Fitting a nanobody to a tryptophan-rich helix on a STAS domain

A helix that displays tryptophans poses a problem of shape as much as of chemistry. Indole rings are broad, rigid and largely nonpolar, so a partner must cover them closely while accommodating the charged groups nearby. Here the target was a STAS domain-containing protein, and the binder was a nanobody, numbered sequentially along its chain. All structures and binding effects described were computed, and none was measured.

Target sequence: MEIPTIRMRLLAEAPSRLWMAAGGTLGVTTQRQLRQWLHDHAEDGYRKFFLDLRELRCADGALAGELCALFPRIADARFHLIGAPDRIRDCVIGDERFTLHTAPDTAWWQWAHGS

Starting nanobody: QVQLVESGGGSVQAGGSLRLSCVASGDTSSISAVGWFRQAPGKEREGVAALFRRDGSTYYADSVKGRFTVSLDNAKNTVYLQMNSLKPEDTALYYCAAATFIDYDGGPLGPETYWGQGTQVTVSA

Computed backbone of the complex, before any changes:
Amino acid sequence: MEIPTIRMRLLAEAPSRLWMAAGGTLGVTTQRQLRQWLHDHAEDGYRKFFLDLRELRCADGALAGELCALFPRIADARFHLIGAPDRIRDCVIGDERFTLHTAPDTAWWQWAHGS
Amino acid sequence: QVQLVESGGGSVQAGGSLRLSCVASGDTSSISAVGWFRQAPGKEREGVAALFRRDGSTYYADSVKGRFTVSLDNAKNTVYLQMNSLKPEDTALYYCAAATFIDYDGGPLGPETYWGQGTQVTVSA
């Protein structure tokens, strides 16, 4: 019932790439907060986003269209999603900019590549 | 803290074989993934092979599939890269890498990557 909250922790960064963990609940306000966070970092020049979403869930009030709009629409951006909620995973299926991981170790392999 | 030391590099003619070793020391129980990377002069570093402790699965770059094999000897804390049917384009500085994800109260940690010093592999035509 209470207003959903979200935690966002930048855990690592390197030139043009970042690793962030998000936890808590996506509702109307917190979807906007996460969207803004991602867009701000894309505006700062980040292009590879490693997002640990294992502790994130979608509230009943979360809007499907807004969940699909979370991610910057930049052709050379790449998103590695770790443990994405089903509703987010559904939004990104078939989009070549996204790679879905069930665990952080396979995402680490892509992170360590450096490019 | 984890330290990685590679060995086994050298010069070999095309078609030959080499086995690289990477000895891990320090907090080796926290290692969740290990891998081999290589960097040729003037090129970006590329991933060659990985082994994930979670399920024992492996990954190979397309350019080395069927020729290279990564393996782990837990008793010796040593990661191997067996390289067969070597080609001149395999010439590079080869690095061992390891990842830790130390999770404590308060949620997941980001990746911590440890690198070896590299060992040179030179394959002549």

In the starting model, the target's helical Trp108 lay against nanobody Ala33, Ala97, Ala99, Phe101 and Thr113, and the target's Trp109 against Phe37, Ala50, Phe52 and Tyr59. Nanobody Arg54 formed a salt bridge with target Asp105, while CDR3 extended to strands bearing the target's Arg9, Leu11 and Trp19. Each variant was made from the running best and compared with it.

With Y104D, predicted binding was unchanged. Neither tyrosine nor aspartate at this CDR3 position held a steady contact with the target, and a new contact between nanobody Pro108 and target Glu55 brought no evident benefit. The starting design remained the running best.

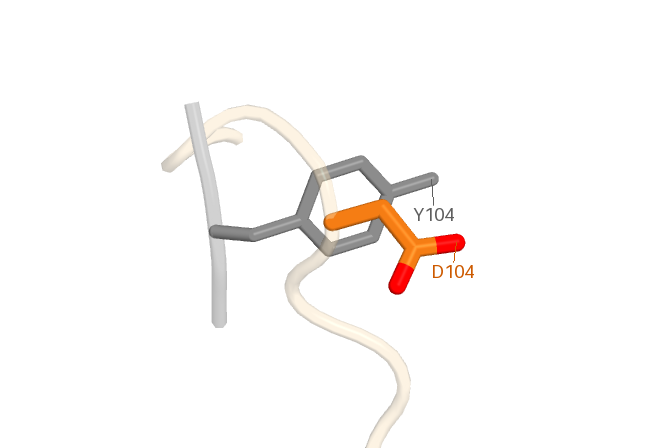
Y104D is shown with the old side chain in gray and the new in orange; target residues, blue in these close-ups, are too distant to appear here. Throughout, dashed lines are the polar contacts of just the one model drawn; the text counts only contacts that most of the models share.

A99G+G110I improved predicted binding and became the running best. Removing the methyl group at CDR3 position 99 left only a glancing contact with target Trp108. Ile110 grazed target Leu11, where glycine had grazed both Leu11 and Trp19, and nanobody Phe101 gained contact with target Asp105. The loop may have settled more comfortably against the helix, but neither mutation could be credited alone.

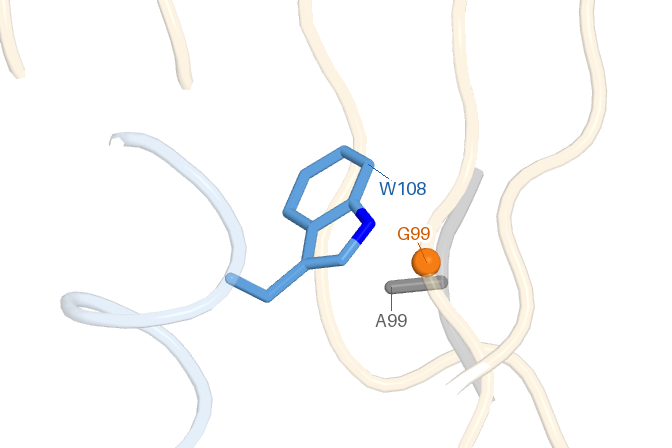
A99G is shown beside target Trp108.

T100I was predicted to diminish binding and was dropped. Neither residue at this CDR3 position engaged the target steadily, so the contacts did not explain the loss.

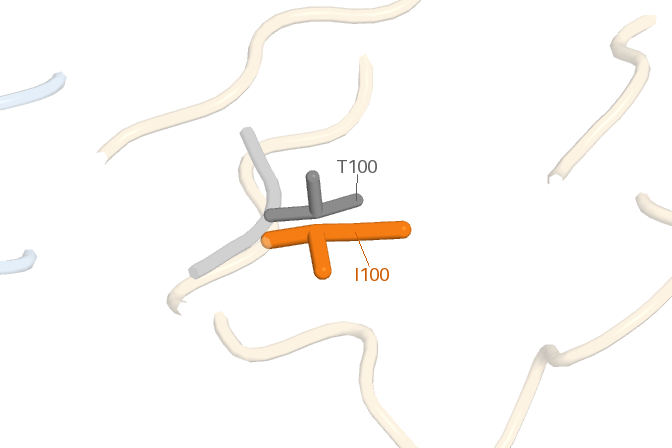
T100I is shown, with no target residue near enough to draw.

The predicted effect of T113N was strongly negative. Like threonine, asparagine in this CDR3 position hydrogen-bonded to target Trp108 and packed against it, but the pose shifted. Nanobody Phe37 gained contact with Trp108, while Arg54, Tyr59 and Pro108 lost their packing on the target's Ala103, Trp109 and Leu11, respectively. Threonine's compact, branched shape may have allowed the hydrogen bond without disturbing the wider interface.

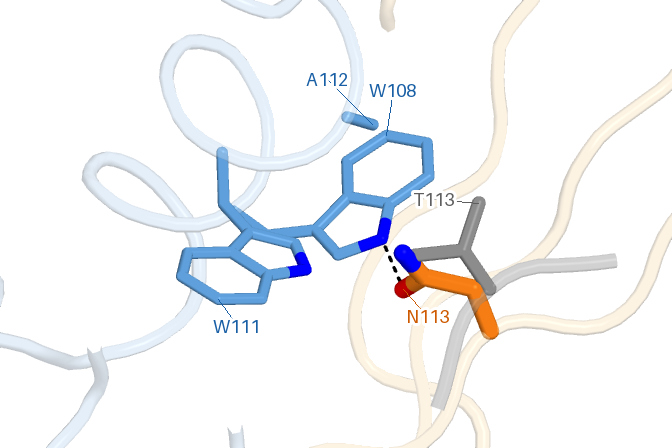
T113N is shown with target Trp108, Trp111 and Ala112.

I110E sharply reduced predicted binding. Glutamate brushed target Leu11 much as isoleucine had, yet the nanobody moved, and its Phe52, Arg54 and Phe101 parted from the target's Trp109, Ala103 and Asp105, respectively. A carboxylate is costly to shield from water, which may have made it a poor neighbor for the leucine.

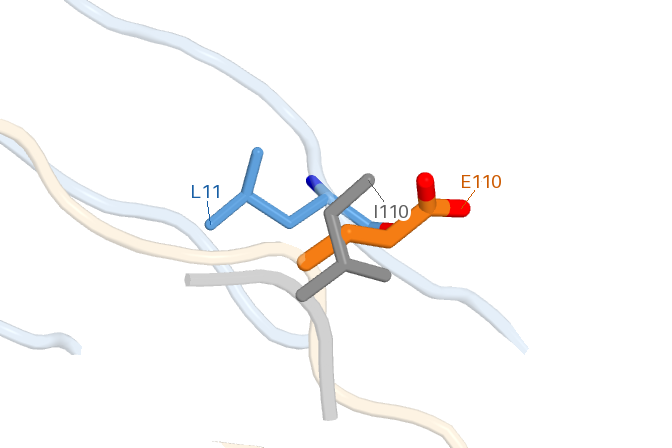
I110E is shown next to target Leu11.

R54D was predicted to be highly damaging. In CDR2, arginine had rested on target Ala103 and paired with Asp105; with aspartate, no reliable pose emerged. Placing a negative charge opposite another was a plausible cause.

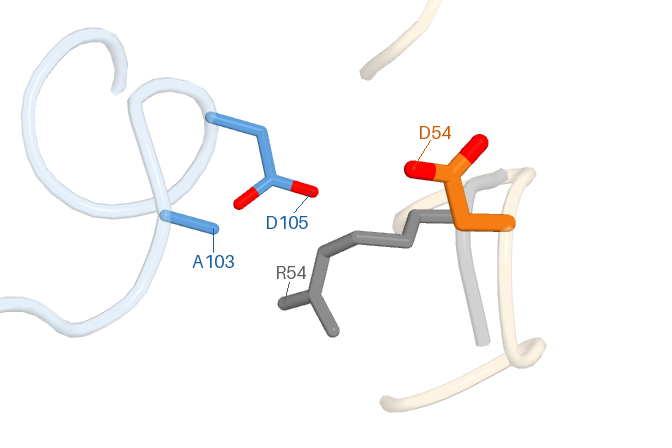
R54D is overlaid on the earlier design's pose, near target Ala103 and Asp105.

Y104D, now on the A99G+G110I background, was predicted to boost binding and joined the running best. Again neither residue made a steady target contact, leaving the gain unexplained, although an attraction to the target's nearby Arg9 was possible. The same mutation had been neutral before, so its value apparently depended on the surrounding loop.

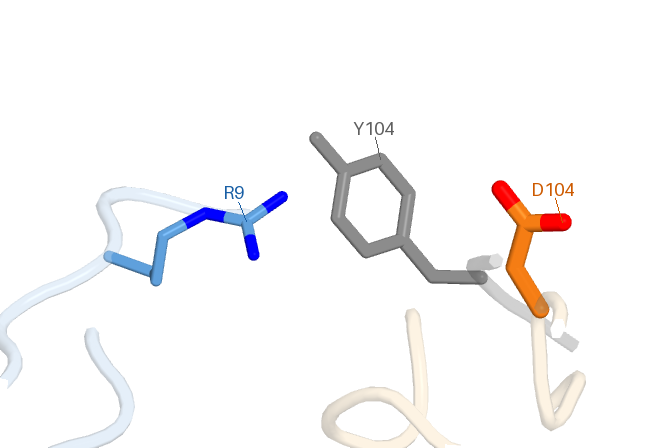
Y104D is shown with target Arg9.

Predicted binding fell steeply with G99L. Glycine had only skimmed target Trp108, and the leucine variant could not be placed with confidence. Since both alanine and glycine had fitted here, the likeliest inference was that the indole left no room for a large side chain.

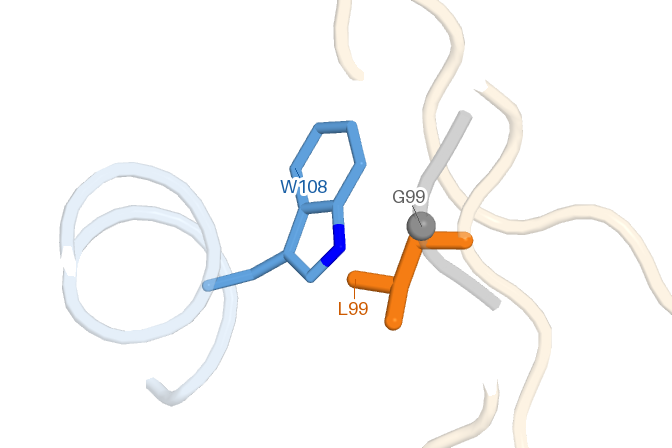
G99L is shown against target Trp108.

F52Y had a large negative predicted effect. Phenylalanine in CDR2 had covered the target's Asp105, Thr106 and Trp109. Tyrosine kept the first two but lost Trp109, and nanobody Arg54 lost its contact with target Ala103. The added hydroxyl, which needs both space and a hydrogen-bonding partner, probably displaced the ring.

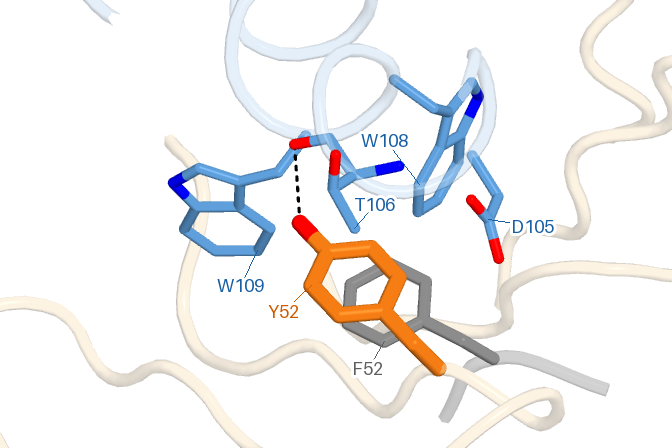
F52Y is shown among target Asp105, Thr106, Trp108 and Trp109.

I102R was predicted to be advantageous and was carried into the running best. Neither side chain had a lasting contact with the target. Replacing a hydrophobic CDR3 residue with a charged one may have suited a solvent-facing position, but the contacts offered no explanation.

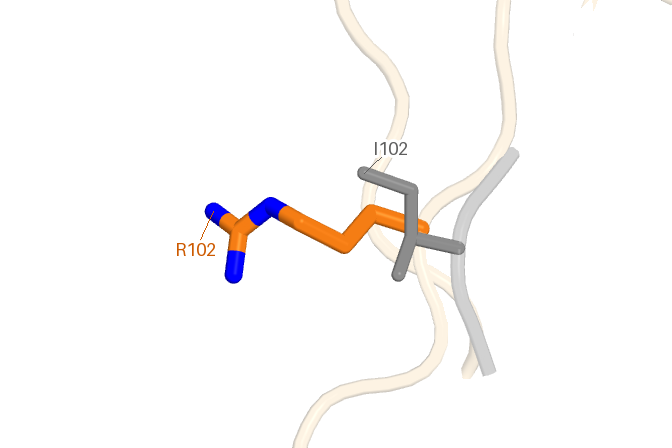
I102R is shown, with no target residue within drawing range.

G35L+A50P greatly diminished predicted binding, and the model gave no dependable pose. Gly35 in CDR1 had lightly touched target Trp109, and Ala50 in CDR2 had packed against the same residue. Leucine could have crowded the indole and proline could have distorted the nanobody's backbone; their effects were not separable.

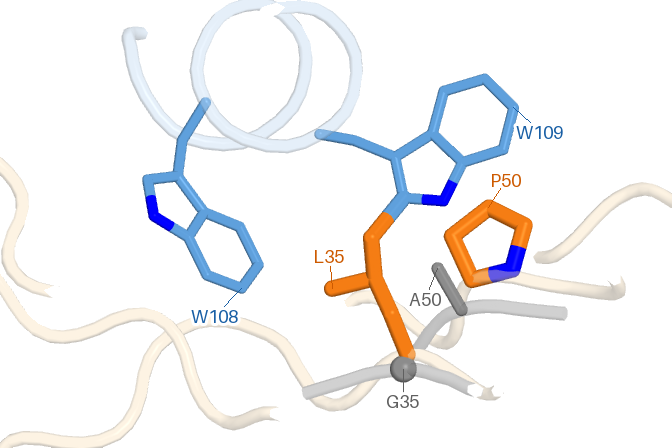
G35L+A50P is shown with target Trp108 and Trp109.

R54D, introduced into the updated running best, reduced predicted binding, though less severely than before. This time a pose was obtained. Aspartate retained the packing on target Ala103 and made a backbone hydrogen bond to Asp105, but the salt bridge gave way to neighboring negative charges, supporting repulsion as the cause.

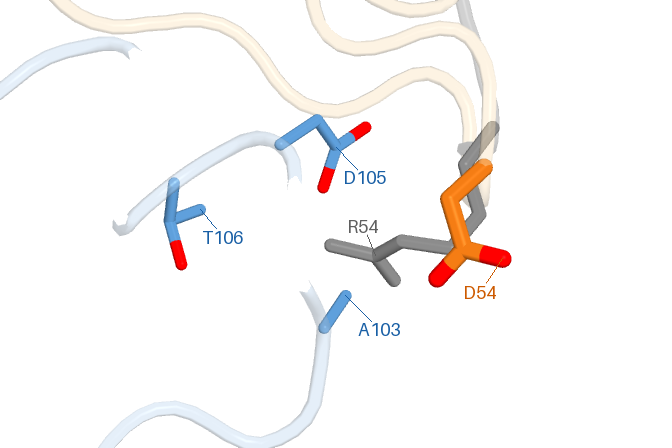
R54D is shown facing target Ala103, Asp105 and Thr106.

P108G was predicted to be tolerated, without displacing the running best. The CDR3 proline had lain across the target's Arg9, Leu11 and Ala21, whereas glycine only brushed the latter two. Nanobody Pro111 lost Leu11, but Asp104 and Ile110 packed on it instead, and Leu109 made a backbone hydrogen bond to target Trp19. The loop seemed able to compensate by rearranging.

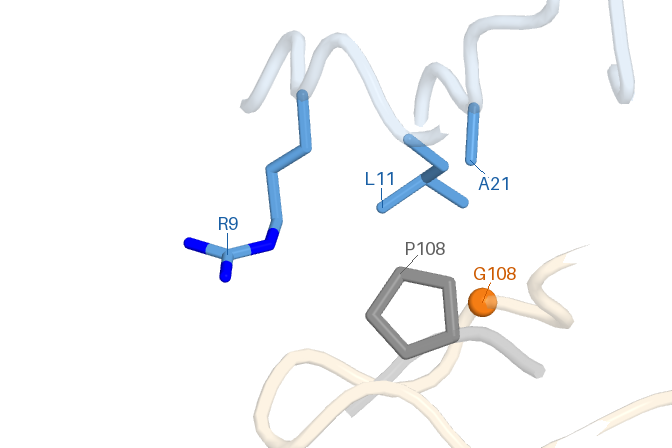
P108G is shown over target Arg9, Leu11 and Ala21.

R54M left predicted binding essentially unchanged, and arginine was retained. Methionine gave up the salt bridge and the contact with target Ala103, instead packing on the target's Pro104 and Asp105 and making a backbone hydrogen bond to the latter. A positive charge thus appeared dispensable when a long, neutral side chain took its place.

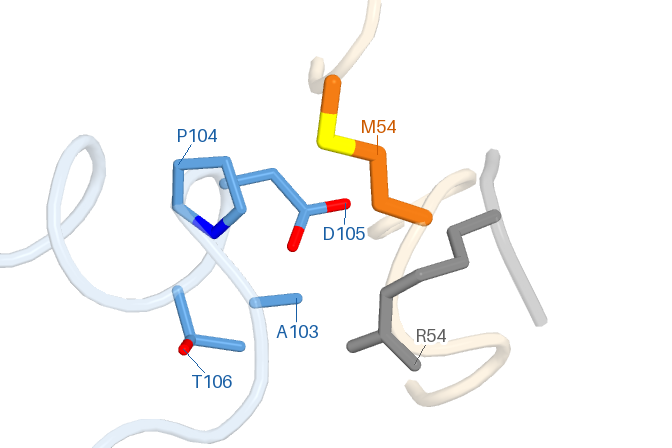
R54M is shown alongside target Ala103, Pro104, Asp105 and Thr106.

For R54D+T113A, the predicted effect was severely negative, and no credible pose was found. The pair removed both the salt bridge to target Asp105 and the hydroxyl able to bond with target Trp108. R54D alone had been less harmful on this background, suggesting that losing the threonine added to the damage.

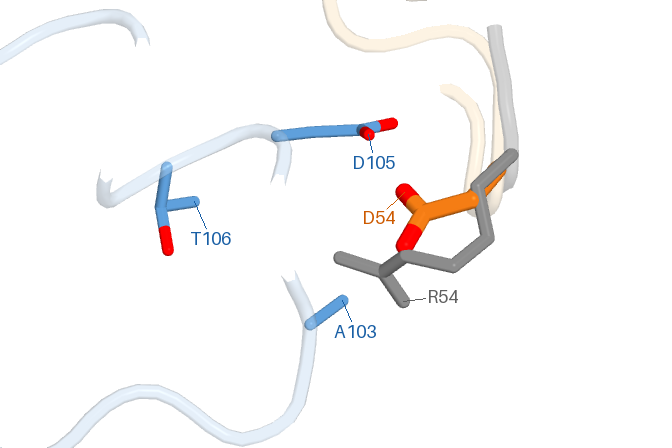
R54D, from the R54D+T113A variant, is shown near target Ala103, Asp105 and Thr106.

F101R+I110V was predicted to be very damaging. Phe101 had bridged the target's Trp19, Pro104, Asp105 and Trp108, whereas arginine held no steady contact. Val110 still grazed target Leu11 but no longer Arg9. Nanobody Pro111 moved from Leu11 to the target's Ala12 and Trp111, and Leu109 reached target Pro104. Loss of the aromatic ring was the likelier cause, though the two mutations were not tested separately.

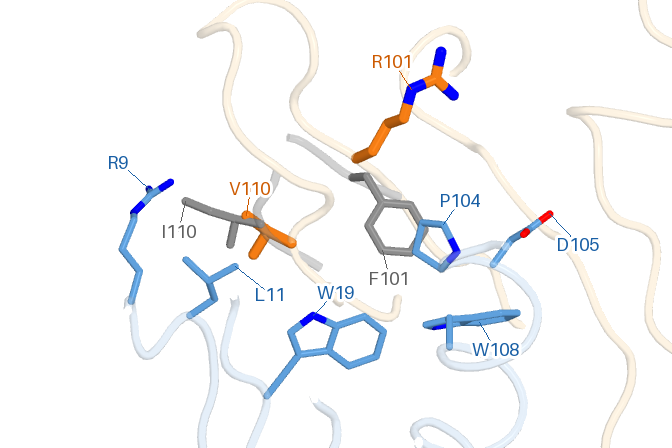
F101R+I110V is shown with target Arg9, Leu11, Trp19, Pro104, Asp105 and Trp108.

G35R markedly reduced predicted binding. Glycine had sat just within reach of target Trp109, and arginine yielded no trustworthy pose. Together with the leucine-containing variant, this suggested that position 35 had to leave space for the indole.

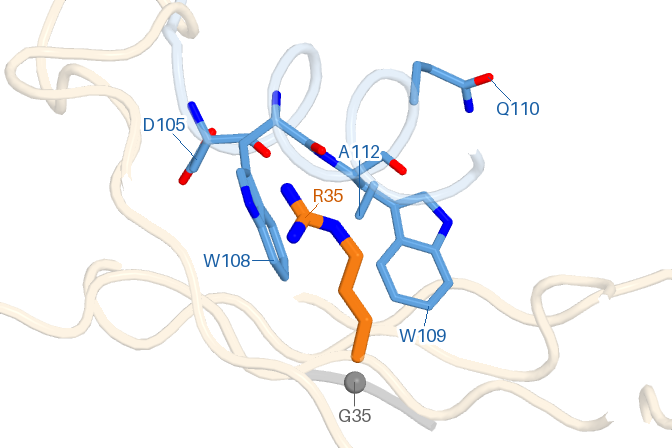
G35R is overlaid on the earlier design's pose, among target Asp105, Trp108, Trp109, Gln110 and Ala112.

The best design overall was A99G+I102R+Y104D+G110I, with predicted binding greatly improved over the start.

Final nanobody: QVQLVESGGGSVQAGGSLRLSCVASGDTSSISAVGWFRQAPGKEREGVAALFRRDGSTYYADSVKGRFTVSLDNAKNTVYLQMNSLKPEDTALYYCAAGTFRDDDGGPLIPETYWGQGTQVTVSA

Its interface was modelled with confidence and preserved the packing around the target's Trp108 and Trp109. Nanobody Asp104 now formed a salt bridge with target Arg9, a contact that had not been steady when the mutation was introduced.

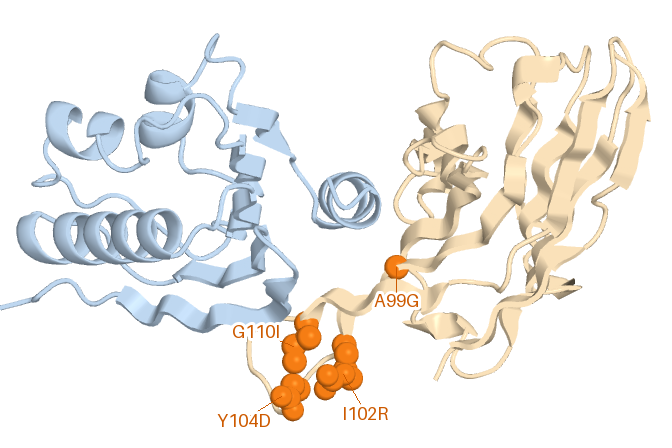
The final complex is shown with the target in pale blue, the nanobody in pale orange and the mutated side chains as orange spheres.

The predictions favored a binder that made room for the target's Trp108 and Trp109 and enclosed them with closely fitted side chains. On the nanobody, this meant glycine at 35, small residues at 50 and 99, phenylalanine at 52 and probably 101, and threonine at 113. Position 54, opposite target Asp105, accepted arginine or methionine. In CDR3, the preferred combination was threonine at 100, arginine at 102, aspartate at 104 near target Arg9, and isoleucine at 110 near target Leu11, while position 108 was more forgiving. The predictions argued against bulk at 35 or 99, a hydroxyl on the ring at 52, asparagine at 113, and negative charge at 54 or 110.